Engineer: The target is an acyltransferase from Anaerolineae: MNETVLRGLRVLFPRLKRIPIVRIHGRGNRLQYRGAVLLGVVFDIHGDDNEITIAPGAFLRGVRFHLRGSGHRVHIGAGVRISRRAELWLEDEGGELTIGPGTTIVSAHLAVTEPGSRLVIGPDCMLATDIEIRTGDSHAIFDAQTGERLNPAADVVLEEHVWVGARAIILKGCRIGKGSVVAAGAVVTQSCPPQSIVAGNPARVIRQGIVWTRHRQAKIDHG

The starting design is a 65-residue minibinder: MKKFTKEELKEILSKEYPGALENEETRKLFDEHFDEMDAEVNRILGDDLIDENIADVIGWFLLNL

In silico complex, binder last:
Amino acid sequence: MNETVLRGLRVLFPRLKRIPIVRIHGRGNRLQYRGAVLLGVVFDIHGDDNEITIAPGAFLRGVRFHLRGSGHRVHIGAGVRISRRAELWLEDEGGELTIGPGTTIVSAHLAVTEPGSRLVIGPDCMLATDIEIRTGDSHAIFDAQTGERLNPAADVVLEEHVWVGARAIILKGCRIGKGSVVAAGAVVTQSCPPQSIVAGNPARVIRQGIVWTRHRQAKIDHG
Amino acid sequence: MKKFTKEELKEILSKEYPGALENEETRKLFDEHFDEMDAEVNRILGDDLIDENIADVIGWFLLNL
Repeated sequence: MNETVLRGLRVLFPRLKRIPIVRIHGRGNRLQYRGAVLLGVVFDIHGDDNEITIAPGAFLRGVRFHLRGSGHRVHIGAGVRISRRAELWLEDEGGELTIGPGTTIVSAHLAVTEPGSRLVIGPDCMLATDIEIRTGDSHAIFDAQTGERLNPAADVVLEEHVWVGARAIILKGCRIGKGSVVAAGAVVTQSCPPQSIVAGNPARVIRQGIVWTRHRQAKIDHG
Repeated sequence: MKKFTKEELKEILSKEYPGALENEETRKLFDEHFDEMDAEVNRILGDDLIDENIADVIGWFLLNL
């Protein structure tokens, strides 16, 4: 494309003048986002040897990557779509945040805190608005008599094809089984088996043996 | 997957970026690359077809020709 034509086109698409803001303090940090569409994205990294990889075909709007500490790994899979906003928050050391291929998120706060903890969102998940997922509490609770730490961080895993309803909260140590639904407003403190609906605060399994689909008003295909 | 008409995408683009299709070169590139743009919108956005995102994928596509 002619440079004069390209310069003229850029004026006509003012929202697309916003390239990723990159704020990196530290050594050995790596960003890879070739082939992704990034609109209003911020990379905010303080620490060493952190890696962010965004696969081709991803669409990220309003996403802030907040990394503090070293050795963190963030992977955004192919065809992932974040359509309004998200904050991807990693602290301490050696955390992992993975969003599997084809997963869609309207808006979320995804937090990986305390050393070595992992948040893994599997492929083809559907996360609605104002989702919160946390691997840890960041502040310790101790038994007053024994001194035992009661609330250590623990991994969170959403298996493949999990639907998370608006304003749901998923807390440390939870594995959400394949094909399950987390109802709107649920506060999930325990894992659930595949093909379940979990609801409430604290959330409980209210139904098993379900399937769901992205298609609006669809017939169910029993396959 | 949705197959947009040229008119549908032009309407979305004009709403989200007023004046873009009043530019002759933009119209030429849009018309010339319509099938590719329609395919790219569907590939990137899938079923999440919000007008603002459609317009931004189109604009991004045109800027990277």

Where do they meet?

Analyst: The binder's third helix lies against the target's Leu6, Leu9, Leu16, Val37 and Phe59, while several binder side chains gather around target Phe13. The target's Arg15, Arg61 and Arg81 supply salt bridges. All structures and binding outcomes here are computed predictions, not laboratory measurements.

Engineer: Each variant changes the best binder so far, the parent sequence. What about aspartate in place of Asn23 and tyrosine in place of Leu63?

Analyst: That is expected to hurt badly. Leu63 nestles among the target's Leu6, Leu9, Arg10 and Leu16, and Asn23 touches target Leu12. The variant has no reliable placement, so crowding by the tyrosine is only a guess.

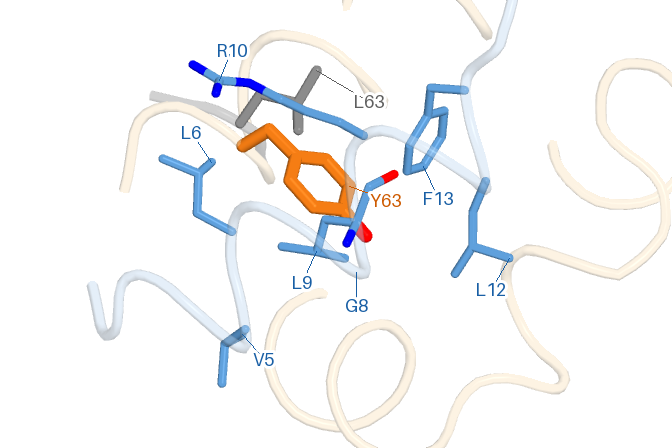
Tyrosine in place of Leu63, overlaid near target Leu6, Leu9 and Arg10, with the old side chain gray, the new orange and the target blue. The close-ups each come from a single predicted structure, whose polar contacts are dashed; a bond that most other predictions lack is treated as absent in the text.

Engineer: And methionine in place of Tyr17, with glutamine in place of Leu62?

Analyst: Far less likely to bind, by the model. Both original residues rest against target Phe13, and Tyr17 also hydrogen-bonds to target Arg15. Losing a ring and adding a polar group probably spoils that hydrophobic cluster.

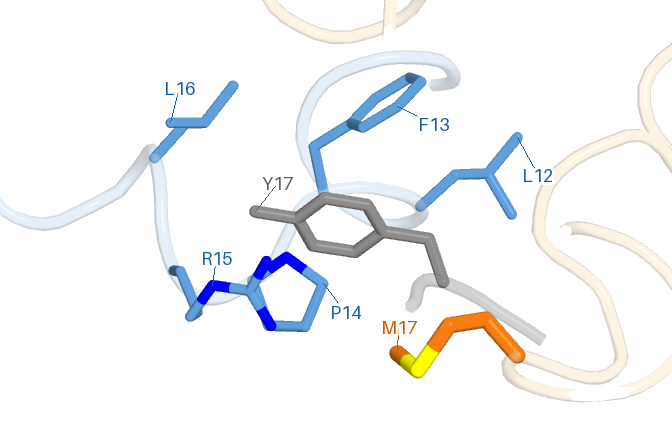
Methionine in place of Tyr17, overlaid near target Phe13, Pro14 and Arg15.

Engineer: What about glutamate in place of Tyr17 and leucine in place of Gly19?

Analyst: The pair is computed to be strongly unfavorable. Glutamate might attract target Arg15, but it lacks the ring that covers target Phe13 and Pro14. Gly19 only grazes target Leu12, though its loop may need glycine's flexibility.

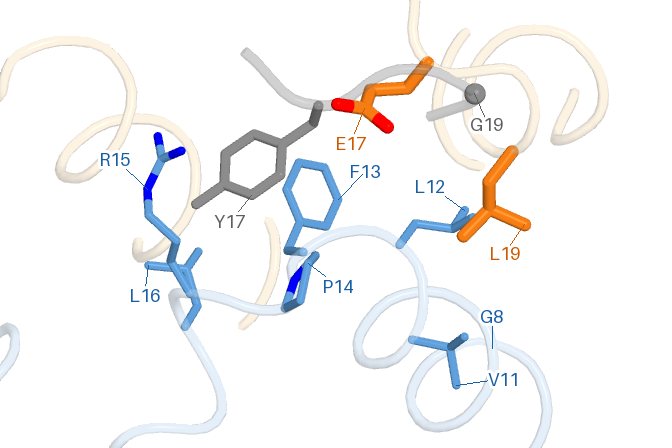
Glutamate in place of Tyr17 and leucine in place of Gly19, overlaid near target Leu12, Phe13 and Arg15.

Engineer: Suppose we have lysine in place of Ala20, isoleucine in place of Leu29, leucine in place of Gly46 and histidine in place of Glu52?

Analyst: Together they are expected to hurt greatly. Ala20 sits against target Phe13, whereas the other three hardly reach the target. A charge beside that ring is a plausible cause, but it isn't isolated.

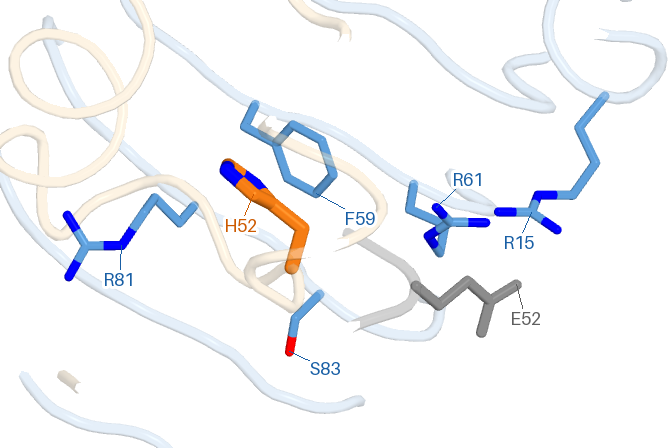
Histidine in place of Glu52, overlaid near target Arg15 and Arg61.

Engineer: And alanine in place of Leu29, with phenylalanine in place of Leu62?

Analyst: By the model, that is less likely to bind. Phenylalanine may fit poorly where Leu62 meets target Phe13. Leu29 only brushes target Met1 and Leu9, so shrinking it may instead affect the binder's own packing.

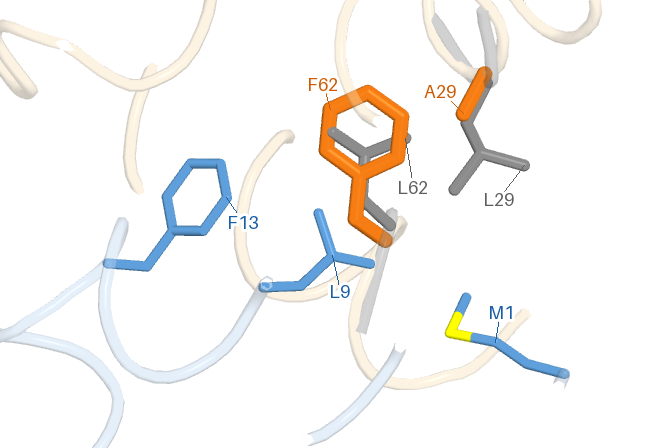
Phenylalanine in place of Leu62 and alanine in place of Leu29, overlaid near target Met1, Leu9 and Phe13.

Engineer: How about glutamine in place of Glu25 and methionine in place of Leu45?

Analyst: They are computed to be about neutral, and the parent sequence stays. Position 25 still touches target Val5. Methionine keeps both the packing against target Phe59 and the backbone hydrogen bond to target Arg81.

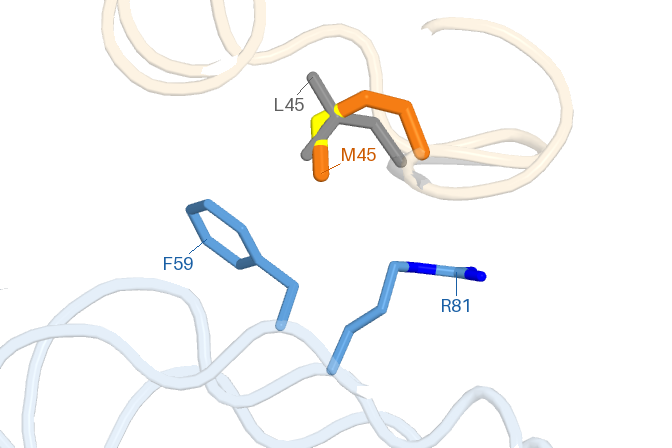
Methionine in place of Leu45, beside target Phe59 and Arg81.

Engineer: What of glutamate in place of Asp31, phenylalanine in place of Ile44, asparagine in place of Leu49 and tyrosine in place of Trp60?

Analyst: This set is expected to help, and all four enter the parent sequence. Ile44 touches target Gly57 and Phe59, whereas phenylalanine covers target Val37, Gly57 and Ala58, small residues that may suit a flat ring. Tyr60 keeps target Val37 but loses Leu39, and binder Thr26 gains target Phe13. Positions 31 and 49 make no lasting contact. No single change can take the credit.

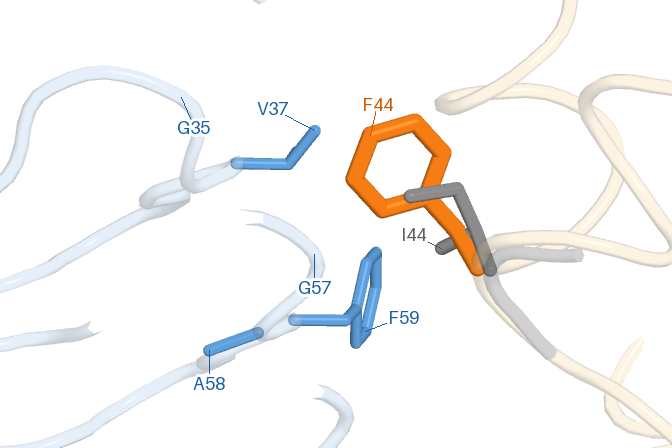
Phenylalanine in place of Ile44, beside target Val37, Gly57 and Ala58.

Engineer: Then valine in place of Asp56 and methionine in place of Leu62?

Analyst: That variant is much less likely to bind, by the model. Asp56 forms salt bridges with target Arg15 and Arg61, which valine cannot make. Methionine may also disturb the packing around target Phe13.

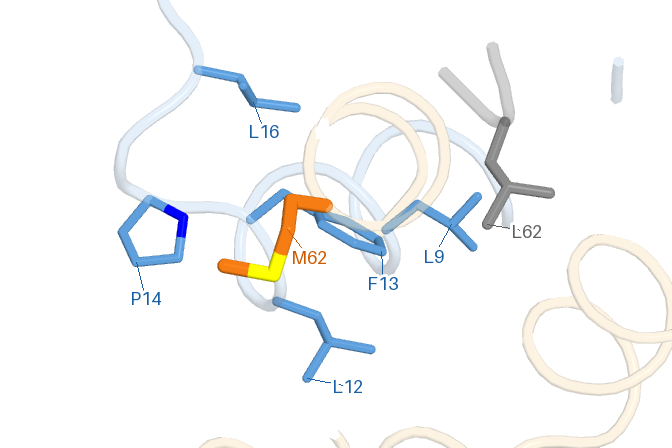
Methionine in place of Leu62, overlaid near target Leu9 and Phe13.

Engineer: And threonine in place of Tyr17, with isoleucine in place of Phe44?

Analyst: They are computed to be unfavorable. Threonine keeps target Phe13 but loses Pro14 and Arg15, and binder Glu16 loses its salt bridge to that arginine. Isoleucine trades target Gly57 and Ala58 for Phe59. New contacts elsewhere, such as binder Ile50 with target Ser83, apparently don't compensate.

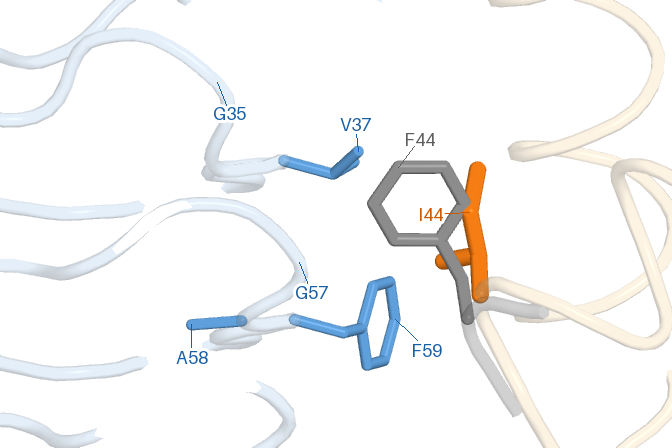
Isoleucine in place of Phe44, beside target Val37, Gly57 and Phe59.

Engineer: What about tryptophan in place of Gly46, tyrosine in place of Ala55, glutamine in place of Asp56 and tryptophan in place of Leu65?

Analyst: These are expected to hurt severely. Glutamine removes the charge that pairs with target Arg15 and Arg61. The three large rings, at positions near target Arg81, Arg15 and Met1, could also be hard to accommodate.

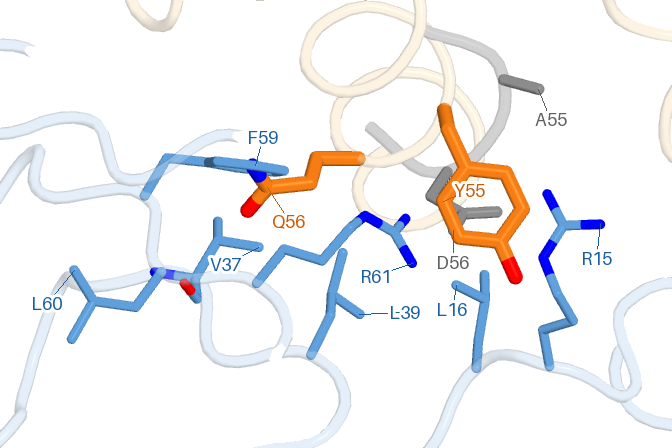
Glutamine in place of Asp56 and tyrosine in place of Ala55, overlaid near target Arg15 and Arg61.

Engineer: How do arginine in place of Lys6 and valine in place of Ala20 fare?

Analyst: The variant is more likely to bind, by the model, and becomes the parent sequence. Valine keeps alanine's contact with target Phe13 and adds Leu12, perhaps filling out the hydrophobic cluster. Position 6 has no persistent contact, though its contribution isn't separated. Among other shifts, binder Tyr60 gains target Arg18 and binder Leu63 loses target Leu16.

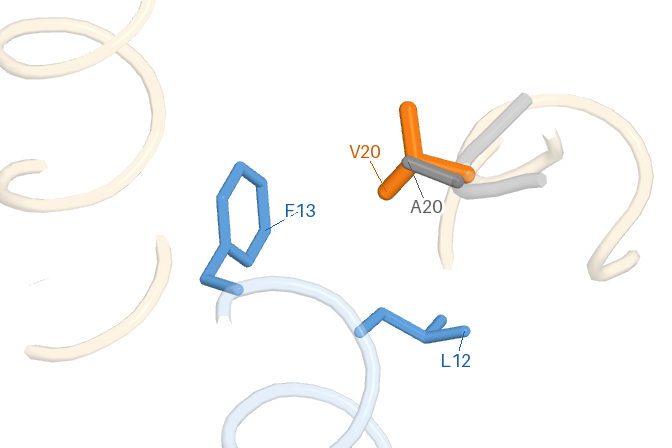
Valine in place of Ala20, beside target Leu12 and Phe13.

Engineer: And tyrosine in place of Glu16, aspartate in place of Asn23, tyrosine in place of Leu45 and glutamate in place of Leu65?

Analyst: That combination is computed to be highly unfavorable. It removes Glu16's salt bridge with target Arg15 and alters residues touching target Leu12, Phe59 and Met1. Without a dependable structure, the cause stays open.

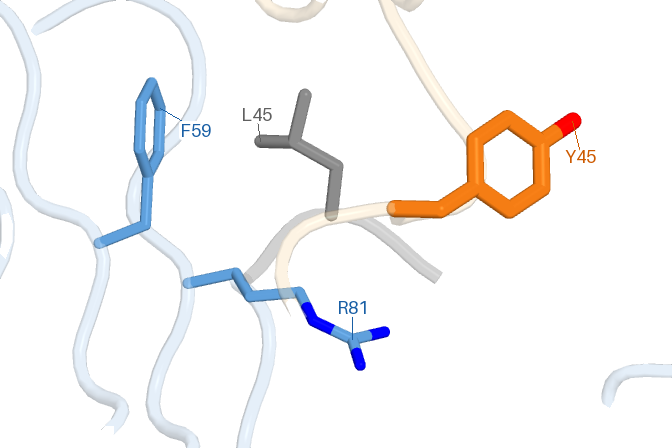
Tyrosine in place of Leu45, overlaid near target Phe59 and Arg81.

Engineer: What about tyrosine in place of Gly46 and valine in place of Leu63?

Analyst: Much less likely to bind, by the model. Leu63 reaches target Leu6, Leu9, Arg10 and Arg18. Variants with shorter valine and larger tyrosine both suffer, suggesting that leucine's shape matters, although losing the loop glycine near target Arg81 could also be responsible.

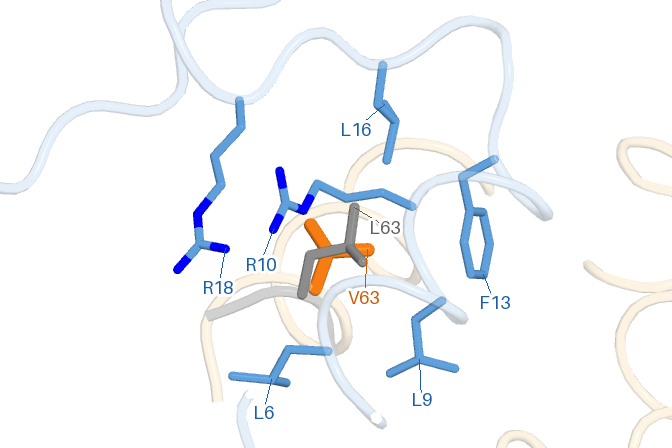
Valine in place of Leu63, overlaid near target Leu6, Leu9 and Arg18.

Engineer: And phenylalanine in place of Glu40, with glutamine in place of Glu52?

Analyst: The pair is computed to be favorable and joins the parent sequence. Glu40 has no stable contact, but phenylalanine reaches target Val37, plausibly extending the hydrophobic surface beside binder Phe44. Gln52 still lies against target Arg61 without the salt bridge, so that charge pair appears dispensable.

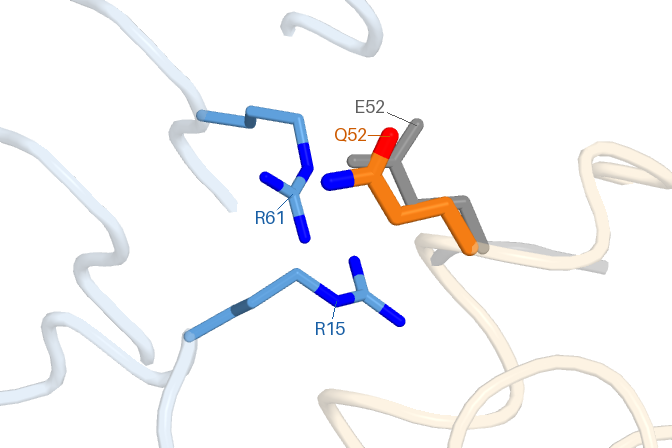
Glutamine in place of Glu52, beside target Arg15 and Arg61.

Engineer: How about leucine in place of Asp38 and tyrosine in place of Leu63?

Analyst: They are expected to hurt a great deal. Asp38 makes no regular target contact. Tyrosine at 63 again accompanies a large setback, which strengthens the inference that it fits poorly by target Leu6 and Leu9.

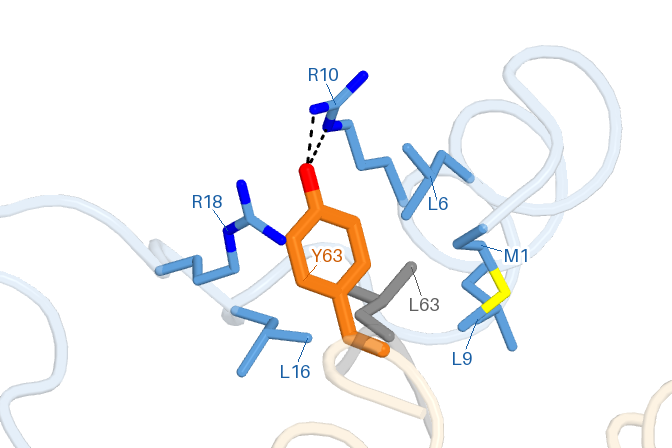
Tyrosine in place of Leu63, beside target Leu6, Leu9 and Arg10.

Engineer: What of isoleucine in place of Leu45 and tyrosine in place of Asp48?

Analyst: By the model, binding is far less likely. Leu45 touches target Phe59 and bonds through the backbone to target Arg81, an arrangement that isoleucine's branching might distort. Asp48 merely skims target Ser83, so its contacts explain little.

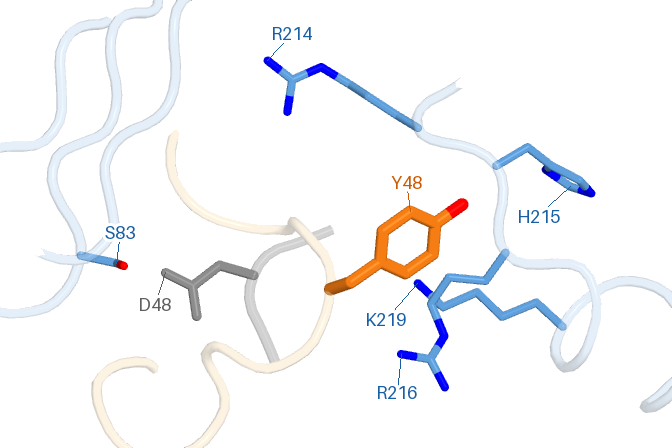
Tyrosine in place of Asp48, overlaid near target Ser83, Arg214 and Arg216.

Engineer: And isoleucine in place of Phe44, with aspartate in place of Asn53?

Analyst: This is computed to be very unfavorable. It removes the ring spanning target Ala36, Val37, Gly57 and Ala58. Asn53 hydrogen-bonds to target Arg61 and the backbone of target Ser83, and aspartate, lacking the amide's donor group, may not sustain that network.

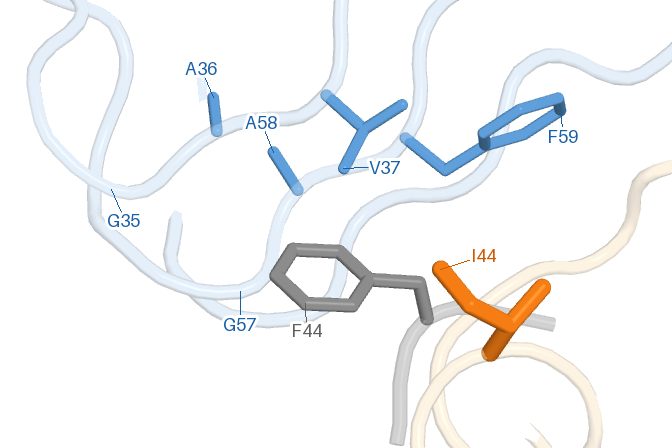
Isoleucine in place of Phe44, overlaid near target Ala36, Val37, Gly57 and Ala58.

Engineer: Which design comes out best overall?

Analyst: The one carrying Arg6, Val20, Glu31, Phe40, Phe44, Asn49, Gln52 and Tyr60, which by the model is far more likely to bind than the start: MKKFTREELKEILSKEYPGVLENEETRKLFEEHFDEMDAFVNRFLGDDNIDQNIADVIGYFLLNL

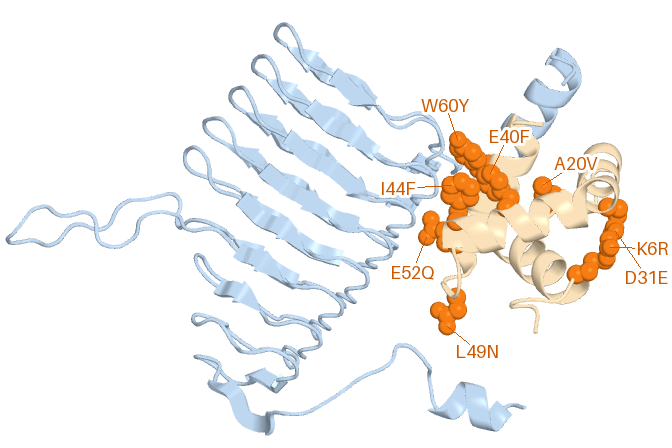
The final complex, with the target pale blue, the binder pale orange and side chains that differ from the start as orange spheres.

Engineer: So what does this target want from a binder?

Analyst: The predictions favor hydrophobic cover in three places. Target Phe13 is surrounded by an aromatic Tyr17, a compact Val20, and Leu13 and Leu62. The target helix bearing Leu6 and Leu9 takes leucine at binder position 63. The strands bearing target Val37 and Phe59 take rings at 40, 44 and 60, with Val57 and either leucine or methionine at 45.

They also favor polar partners for the target's arginines: acidic Glu16 for Arg15, and acidic Asp56 plus the amide of Asn53 for Arg61. They argue against removing those charges, resizing Leu63, replacing Gly46 with something bulky, or putting charged or small polar side chains against target Phe13. Because the changes come in groups, each preference remains an inference.